The target is a predicted nuclease of the RNase H fold, HicB family, from Candidatus Kentron sp. TC (possibly one domain of it).

Target sequence: MNQFTVILEQDEDGAWVSGCPLIPGCISQGKTRTDAIANIRETIRLCLEVRAEREMASNIETLQLEIAA

Starting nanobody, numbered sequentially along the chain: QVQLQESGGGLVQAGGSLRLSCAASGNVRHILETGWYRQAPGKERELVASIHIAGYTNYADSVKGRFTISRDNAKNTVYLQMNSLKPEDTAVYYCAARDMFSRDFRNYRRKEYDYWGQGTQVTVSS

In silico complex, binder last:
Amino acid sequence: MNQFTVILEQDEDGAWVSGCPLIPGCISQGKTRTDAIANIRETIRLCLEVRAEREMASNIETLQLEIAA
Amino acid sequence: QVQLQESGGGLVQAGGSLRLSCAASGNVRHILETGWYRQAPGKERELVASIHIAGYTNYADSVKGRFTISRDNAKNTVYLQMNSLKPEDTAVYYCAARDMFSRDFRNYRRKEYDYWGQGTQVTVSS
């Protein structure tokens, strides 16, 4: 899967916070909206690597299920 | 679980330099962000510098140009190089880290960290 939904929000200090809802804890920030987008892109890639490593290091199974709509 | 241990604090003359180290152990691959905070007597704890897993950094205005945060992933250690030290930099310096598995975006608050070190005293004399 090569597309991820990203949420962007400006906080009370004016900084941009970015996150990926499908990857809990995948959170970054930037001084500008453009920086926050660039930063979450790299953060998604890195967080997915860590999550894949955790899966391999444990007895966790994952499945992709298709749900009829 | 992540454990953080600071080192490198001490007494230094104004204009001098110190390098703080924050060694991480445990689930270090889970660290989303590491930061240095400081607290002087009677003052609120304040962010000094932070480094994110993606590599970007942030600095308090009061230390820009004098302090540099860096990360050595092979040693699981984050450094704070403090140059041109001033008496106003006197404080207990804390290392703190955010775990990518402990929170999601809806509960994220930039000032909340999951792990804290015990602190190391930095004293800058006139």

All structures and binding effects described here come from computation rather than measurement.

Q: True or false: R103T would boost the binder's predicted affinity for the target.

A: True, predicted affinity goes up. In CDR3, Thr103 keeps the backbone-to-backbone hydrogen bond that Arg103 makes with the target's Gly25. Nearby, the binder's Met100, Phe105 and Arg109 gain packing against the target's Gly25, Ile27 and Val17, respectively. The shorter side chain may let the loop settle closer. R103T enters the working design.

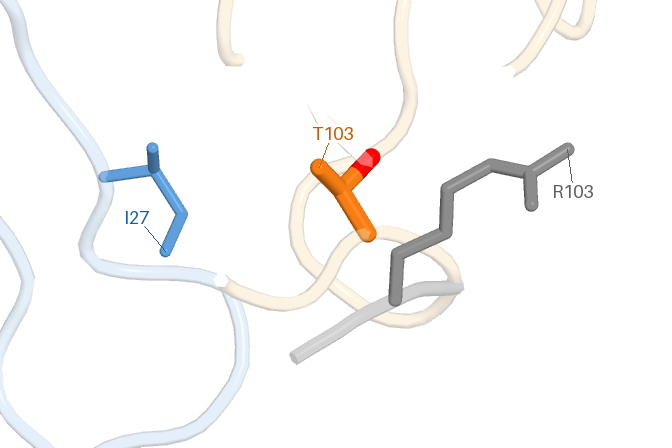
R103T near the target's Ile27, with the old side chain in gray, the new one in orange and target residues in blue. The close-ups each come from a single predicted structure, whose polar contacts are dashed; the text counts only contacts that most of the models share.

Q: Tell me whether I53R/Y108R affects how the binder binds the target.

A: It seems to: predicted binding weakens sharply. In the working design, Ile53 in CDR2 rests on the target's helical Leu46, and Tyr108 in CDR3 on its strand residue Ile27. With both arginines, no reliable pose emerges. Charges probably suit these hydrophobic spots poorly, but neither edit can be blamed individually. Both are dropped.

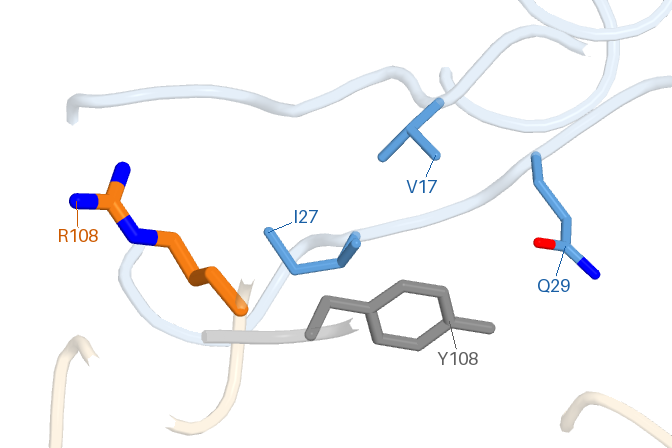
Y108R, with the variant laid onto the earlier pose, beside the target's Val17, Ile27 and Gln29.

Q: Does Y56M give better predicted affinity than the working design has?

A: No, much poorer affinity. Tyr56 in CDR2 lies against the target's Ser28, Gln29 and Asn39 and hydrogen-bonds to the Gln29 backbone. Methionine retains only the Asn39 contact, and the binder's Phe105 loses its packing on the target's Ile27. A flexible chain apparently cannot replace a broad ring with a hydrogen-bonding hydroxyl. Tyr56 stays.

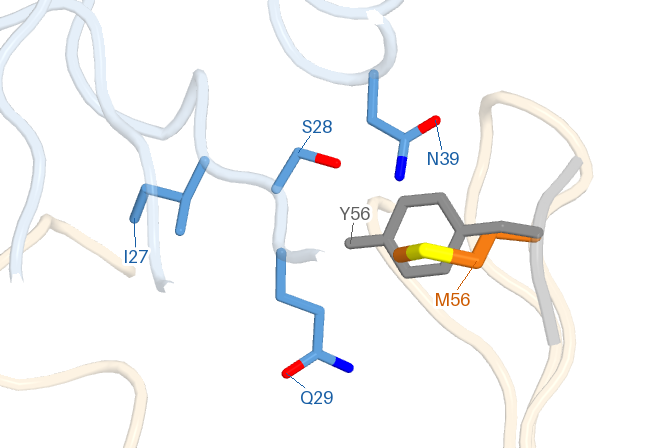
Y56M with the target's Ile27, Ser28, Gln29 and Asn39.

Q: With Y56S/T103V, would the binder be expected to hold the target more firmly?

A: No, far less firmly. Ser56 has a hydroxyl but lacks tyrosine's reach, and only grazes the target's Gln29 and Asn39. Val103 preserves the backbone bond to the target's Gly25 and packs on its Ile27, which the binder's Phe105 no longer does. Losing Tyr56 is the likelier cause, given Y56M, though these edits are not separated. Neither is kept.

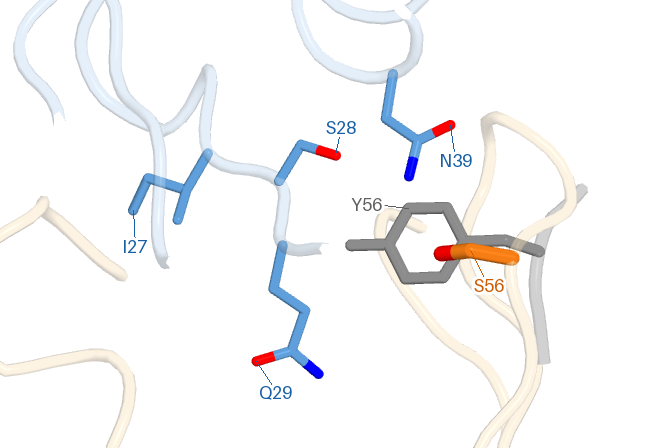
Y56S with the target's Ile27, Ser28, Gln29 and Asn39.

Q: True or false: N58H would raise predicted affinity.

A: False; predicted affinity stays about level. Asn58 in CDR2 just brushes the target's Gln29, and histidine makes no lasting contact, so little seems to be at stake here. The binder's Tyr108 gains a hydrogen bond to that glutamine without evident benefit. The working design keeps Asn58.

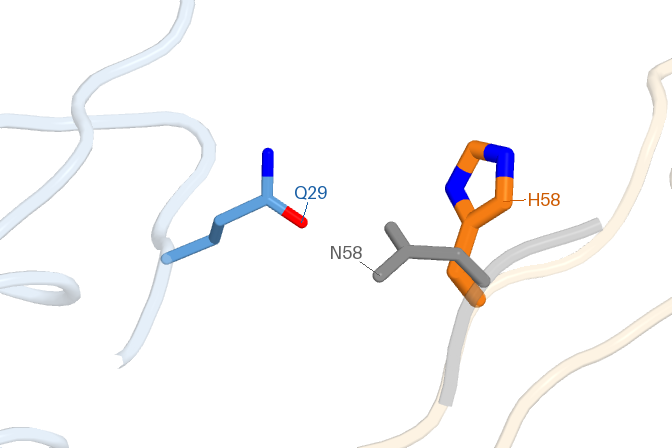
N58H near the target's Gln29.

Q: Tell me whether D104T/R106E changes predicted binding.

A: It seems to: binding improves. In CDR3, residue 104 only skims the target's Ile27 before and after, and residue 106 has no stable contact either way. The binder's Tyr108 gains a hydrogen bond to the target's Gln29, while its Met100, Phe105 and Arg109 lose packing on the target's Gly25, Glu9 and Val17, respectively. These contacts do not explain the gain, and neither edit can be singled out. Both join the working design.

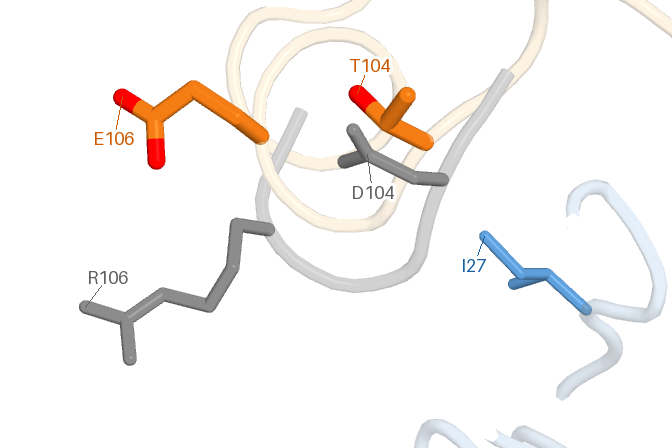
D104T/R106E near the target's Ile27.

Q: Does S102R give the binder better computed affinity than the working design has?

A: No, about equal affinity. Neither serine nor arginine at this CDR3 position holds a contact with the target, so the added charge seems to find no partner. The edit is left out.

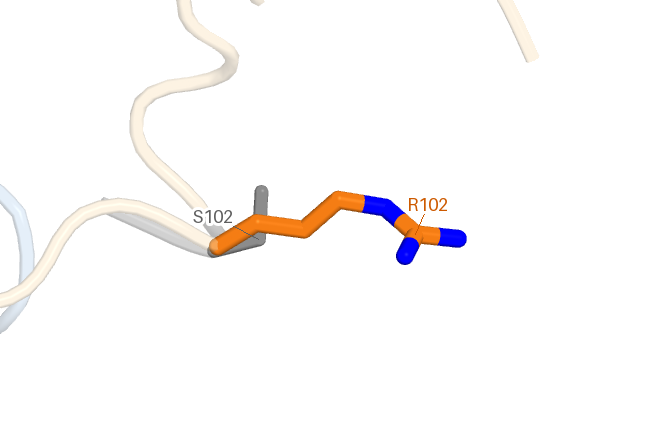
S102R, with no target residue close enough to be drawn.

Q: Had Y56P been made, would the modelled binder hold on more firmly?

A: No, less firmly. Proline touches the target's Asn39 but gives up tyrosine's packing on Ser28 and Gln29 and its hydrogen bond to the Gln29 backbone. The binder's Thr57 gains a backbone hydrogen bond to the target's Lys31, and its Phe105 and Arg109 pack on the target's Glu9. These additions may cushion the loss, but they do not make it up. Tyr56 remains.

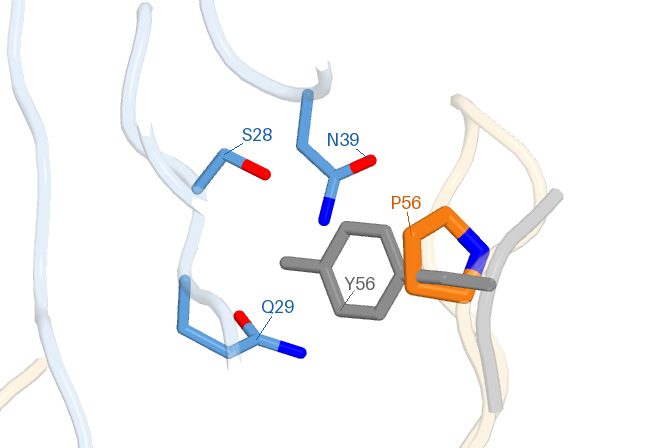
Y56P with the target's Ser28, Gln29 and Asn39.

Q: True or false: F101P would boost predicted affinity.

A: False; predicted affinity falls steeply. Phe101 in CDR3 covers Val50, Arg51 and Arg54 on the target's helix, where a ring can lie against both valine and the long arginine stems. The proline variant has no trustworthy pose. Lost packing, a constrained loop backbone or both could be responsible. The edit is discarded.

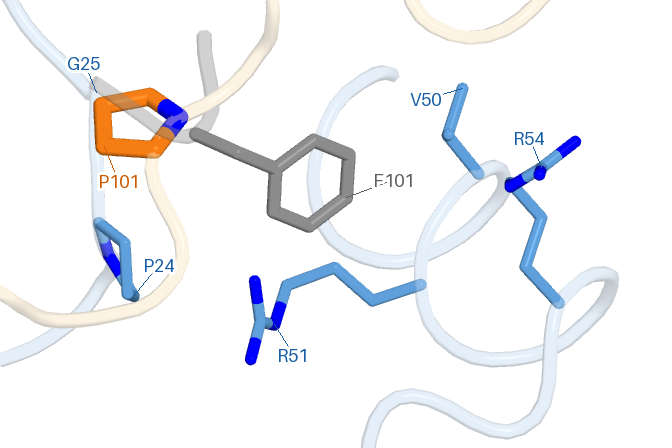
F101P with the target's Pro24, Gly25, Val50, Arg51 and Arg54.

Q: Tell me whether R109M affects binding in the model.

A: It seems to: modelled binding improves. Arg109 in CDR3 forms a salt bridge with the target's Glu9, whereas methionine packs across Glu9, Asp11 and Val17 on the target's strands. The binder's Phe105 also regains contact with Glu9, and its Lys111 forms a salt bridge with the target's Asp13. Exposed salt bridges often contribute little because water competes for the charges, so covering this surface may be worth more. R109M is carried forward.

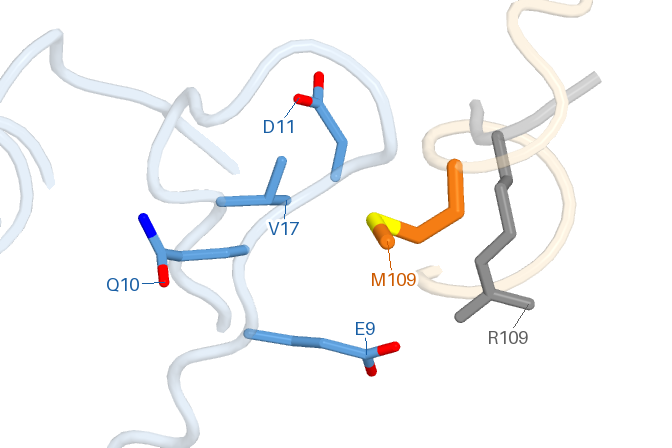
R109M with the target's Glu9, Gln10, Asp11 and Val17.

Q: Does Y56T/Y108D give better predicted affinity than the working design has?

A: No, far poorer affinity. The binder loses Tyr56, which spans the target's Ser28, Gln29 and Asn39, and Tyr108, which packs on its Val17 and Ile27 and hydrogen-bonds to Gln29. The variant cannot be placed with confidence. Short polar side chains probably cover too little of this surface, though each edit's share is unknown. Both tyrosines stay.

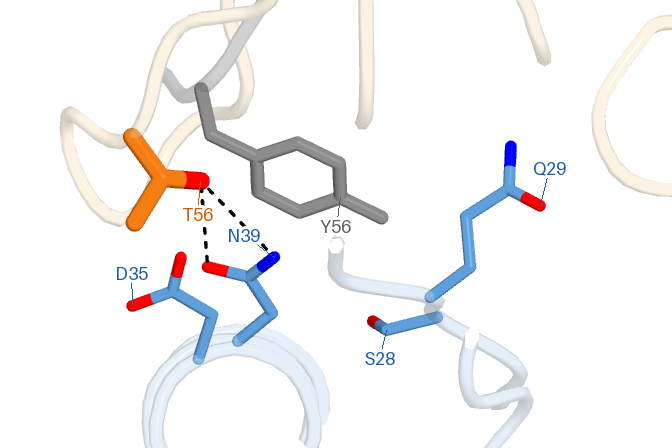
Y56T with the target's Ser28, Gln29, Asp35 and Asn39.

Q: With R29I/F105Y, would the binder be predicted to grip more firmly?

A: No, less firmly. In CDR1, Ile29 trades arginine's salt bridge with the target's Glu53 for packing on its Val50. In CDR3, Tyr105 keeps phenylalanine's contacts with the target's Ile7, Glu9 and Val17, adds Ile27 and a hydrogen bond to Glu9, but leaves Ser18 and Gly19. The binder's Met109 also loses contact with Glu9. The missing salt bridge or the shifted ring could account for the decline. Neither edit is adopted.

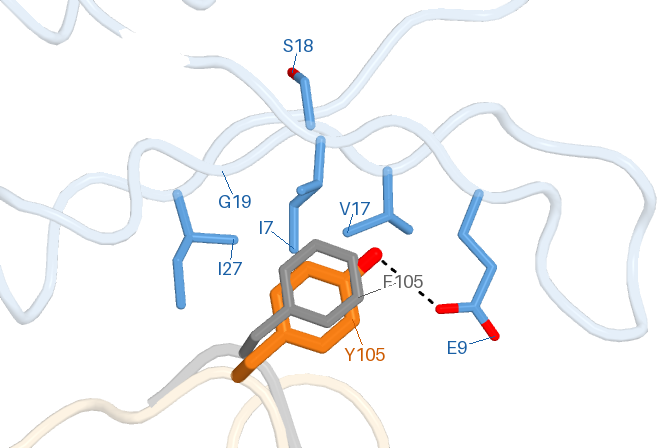
F105Y with the target's Ile7, Glu9, Val17, Ser18, Gly19 and Ile27.

Q: True or false: I53M would increase computed affinity.

A: False; computed affinity stays roughly level. Methionine packs on the target's Leu46 as isoleucine does, suggesting that either sizeable hydrophobic side chain serves. The binder's Met100 picks up the target's Arg51, while its Tyr108 loses the hydrogen bond to the target's Gln29. The working design retains Ile53.

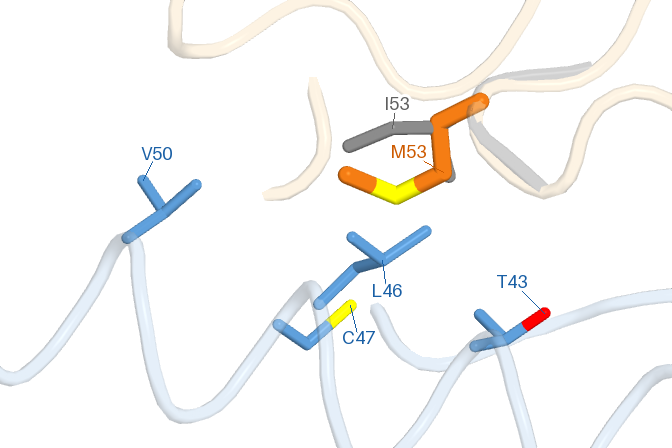
I53M with the target's Thr43, Leu46, Cys47 and Val50.

Q: Tell me whether E33Q affects predicted binding.

A: It doesn't appear to. Neither glutamate nor glutamine at this CDR1 position engages the target steadily, which probably explains why removing the charge matters so little. Glu33 stays.

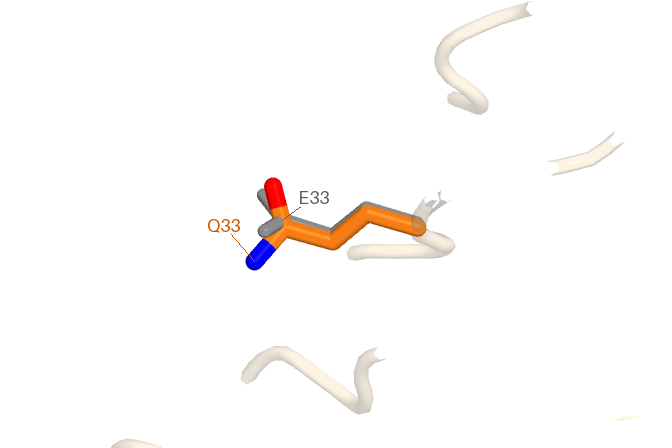
E33Q, with no target residue near enough to be drawn.

Q: Does Y108P give better modelled affinity than the working design has?

A: No, much poorer affinity. Tyr108 packs on the target's Val17 and Ile27 and hydrogen-bonds to its Gln29, while proline hardly reaches Ile27. The binder's Thr103 also loses its backbone bond to the target's Gly25, and its Phe105 slips off the target's Ile7 and Glu9. This suggests that the tyrosine helps seat the surrounding loop, or that proline distorts it. The edit is not kept.

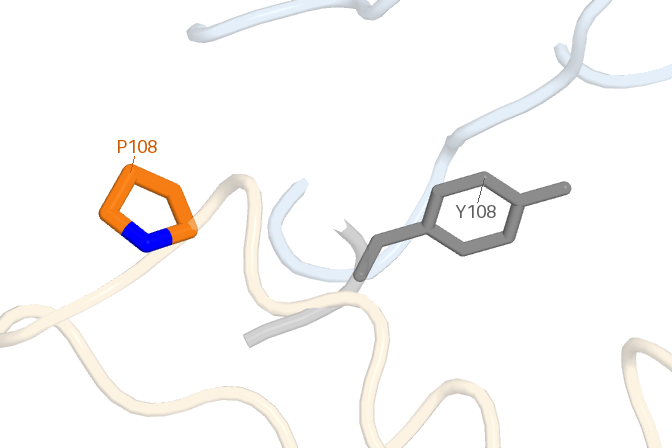
Y108P, with the old binder laid onto the new pose and no target residue close enough to be drawn.

Q: Had E33Q/I53M been made, would the binder be expected to hold on more firmly?

A: No, about as firmly as before. Residue 33 still has no lasting target contact, Met53 takes over isoleucine's packing on the target's Leu46, and the binder's Met100 again gains the target's Arg51. Each edit is roughly neutral alone, and pairing them adds nothing evident. Neither is carried forward.

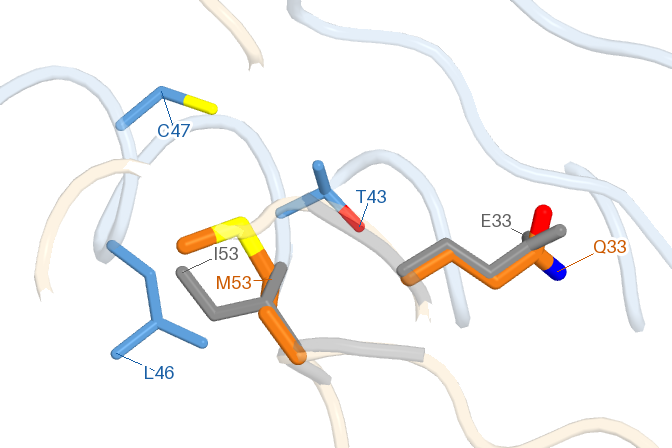
E33Q/I53M with the target's Thr43, Leu46 and Cys47.

Q: True or false: I53P would boost predicted affinity.

A: False; predicted affinity drops sharply. Isoleucine sits against the target's Leu46, but proline makes only glancing contact. Since methionine is tolerated, the position seems to need hydrophobic reach, and proline may also strain CDR2. Ile53 stays.

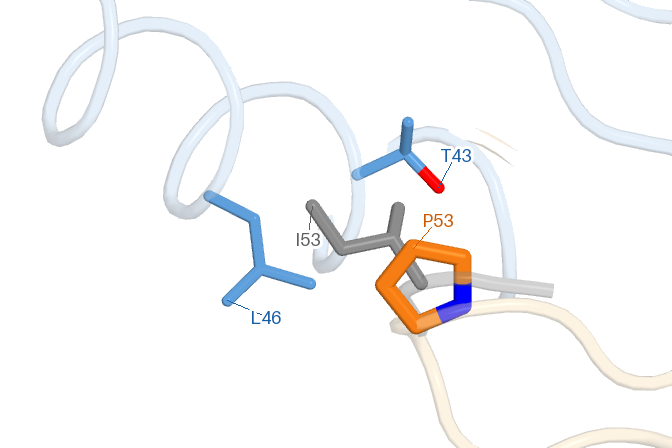
I53P with the target's Thr43 and Leu46.

The best design overall carries R103T/D104T/R106E/R109M, all in CDR3. It is predicted to bind far better than the starting nanobody, and its interface is modelled with confidence.

Final sequence: QVQLQESGGGLVQAGGSLRLSCAASGNVRHILETGWYRQAPGKERELVASIHIAGYTNYADSVKGRFTISRDNAKNTVYLQMNSLKPEDTAVYYCAARDMFSTTFENYMRKEYDYWGQGTQVTVSS

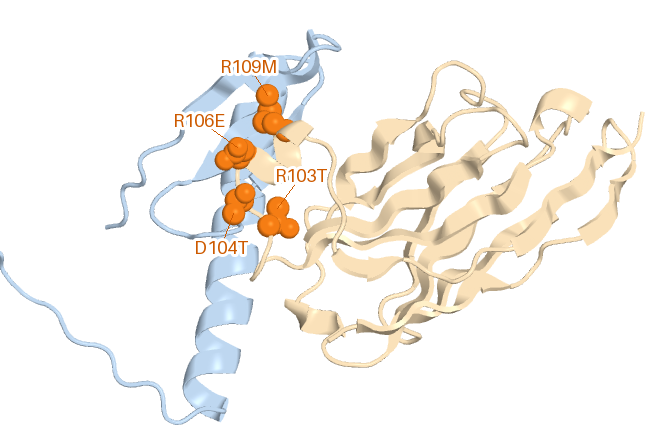
The whole final complex, with the target in pale blue, the binder in pale orange and side chains that differ from the start as orange spheres.

Against this target, the predictions favor aromatic and hydrophobic cover of both the strands and the helix. On the strands, the binder's Tyr56 supplies a ring over the target's Ser28 and Gln29 and a hydrogen bond to the Gln29 backbone, while its Tyr108 covers the target's Val17 and Ile27. The binder's Phe105 and Met109 extend that cover around the target's Glu9 and Val17, with methionine preferred to arginine at 109 despite the acidic neighbors. On the helix, the target's Leu46 suits isoleucine or methionine at binder position 53, and its Val50, Arg51 and Arg54 suit the ring of the binder's Phe101.

At binder position 103, the predictions prefer threonine to arginine, with the backbone bond to the target's Gly25 intact. They favor Thr104 and Glu106 as a pair, for reasons the contacts leave unclear. The final model also retains salt bridges from the binder's Arg29 and Lys111 to the target's Glu53 and Asp13, respectively, though neither is tested alone.

The predictions argue against replacing Tyr56 and against proline at binder positions 53, 56, 101 or 108. Charged residues at 53 or 108 and the R29I/F105Y pair also fare poorly, although that evidence comes only from combined edits. The edits tried at binder positions 33, 58 and 102, which have little or no target contact, leave predicted binding about where it was.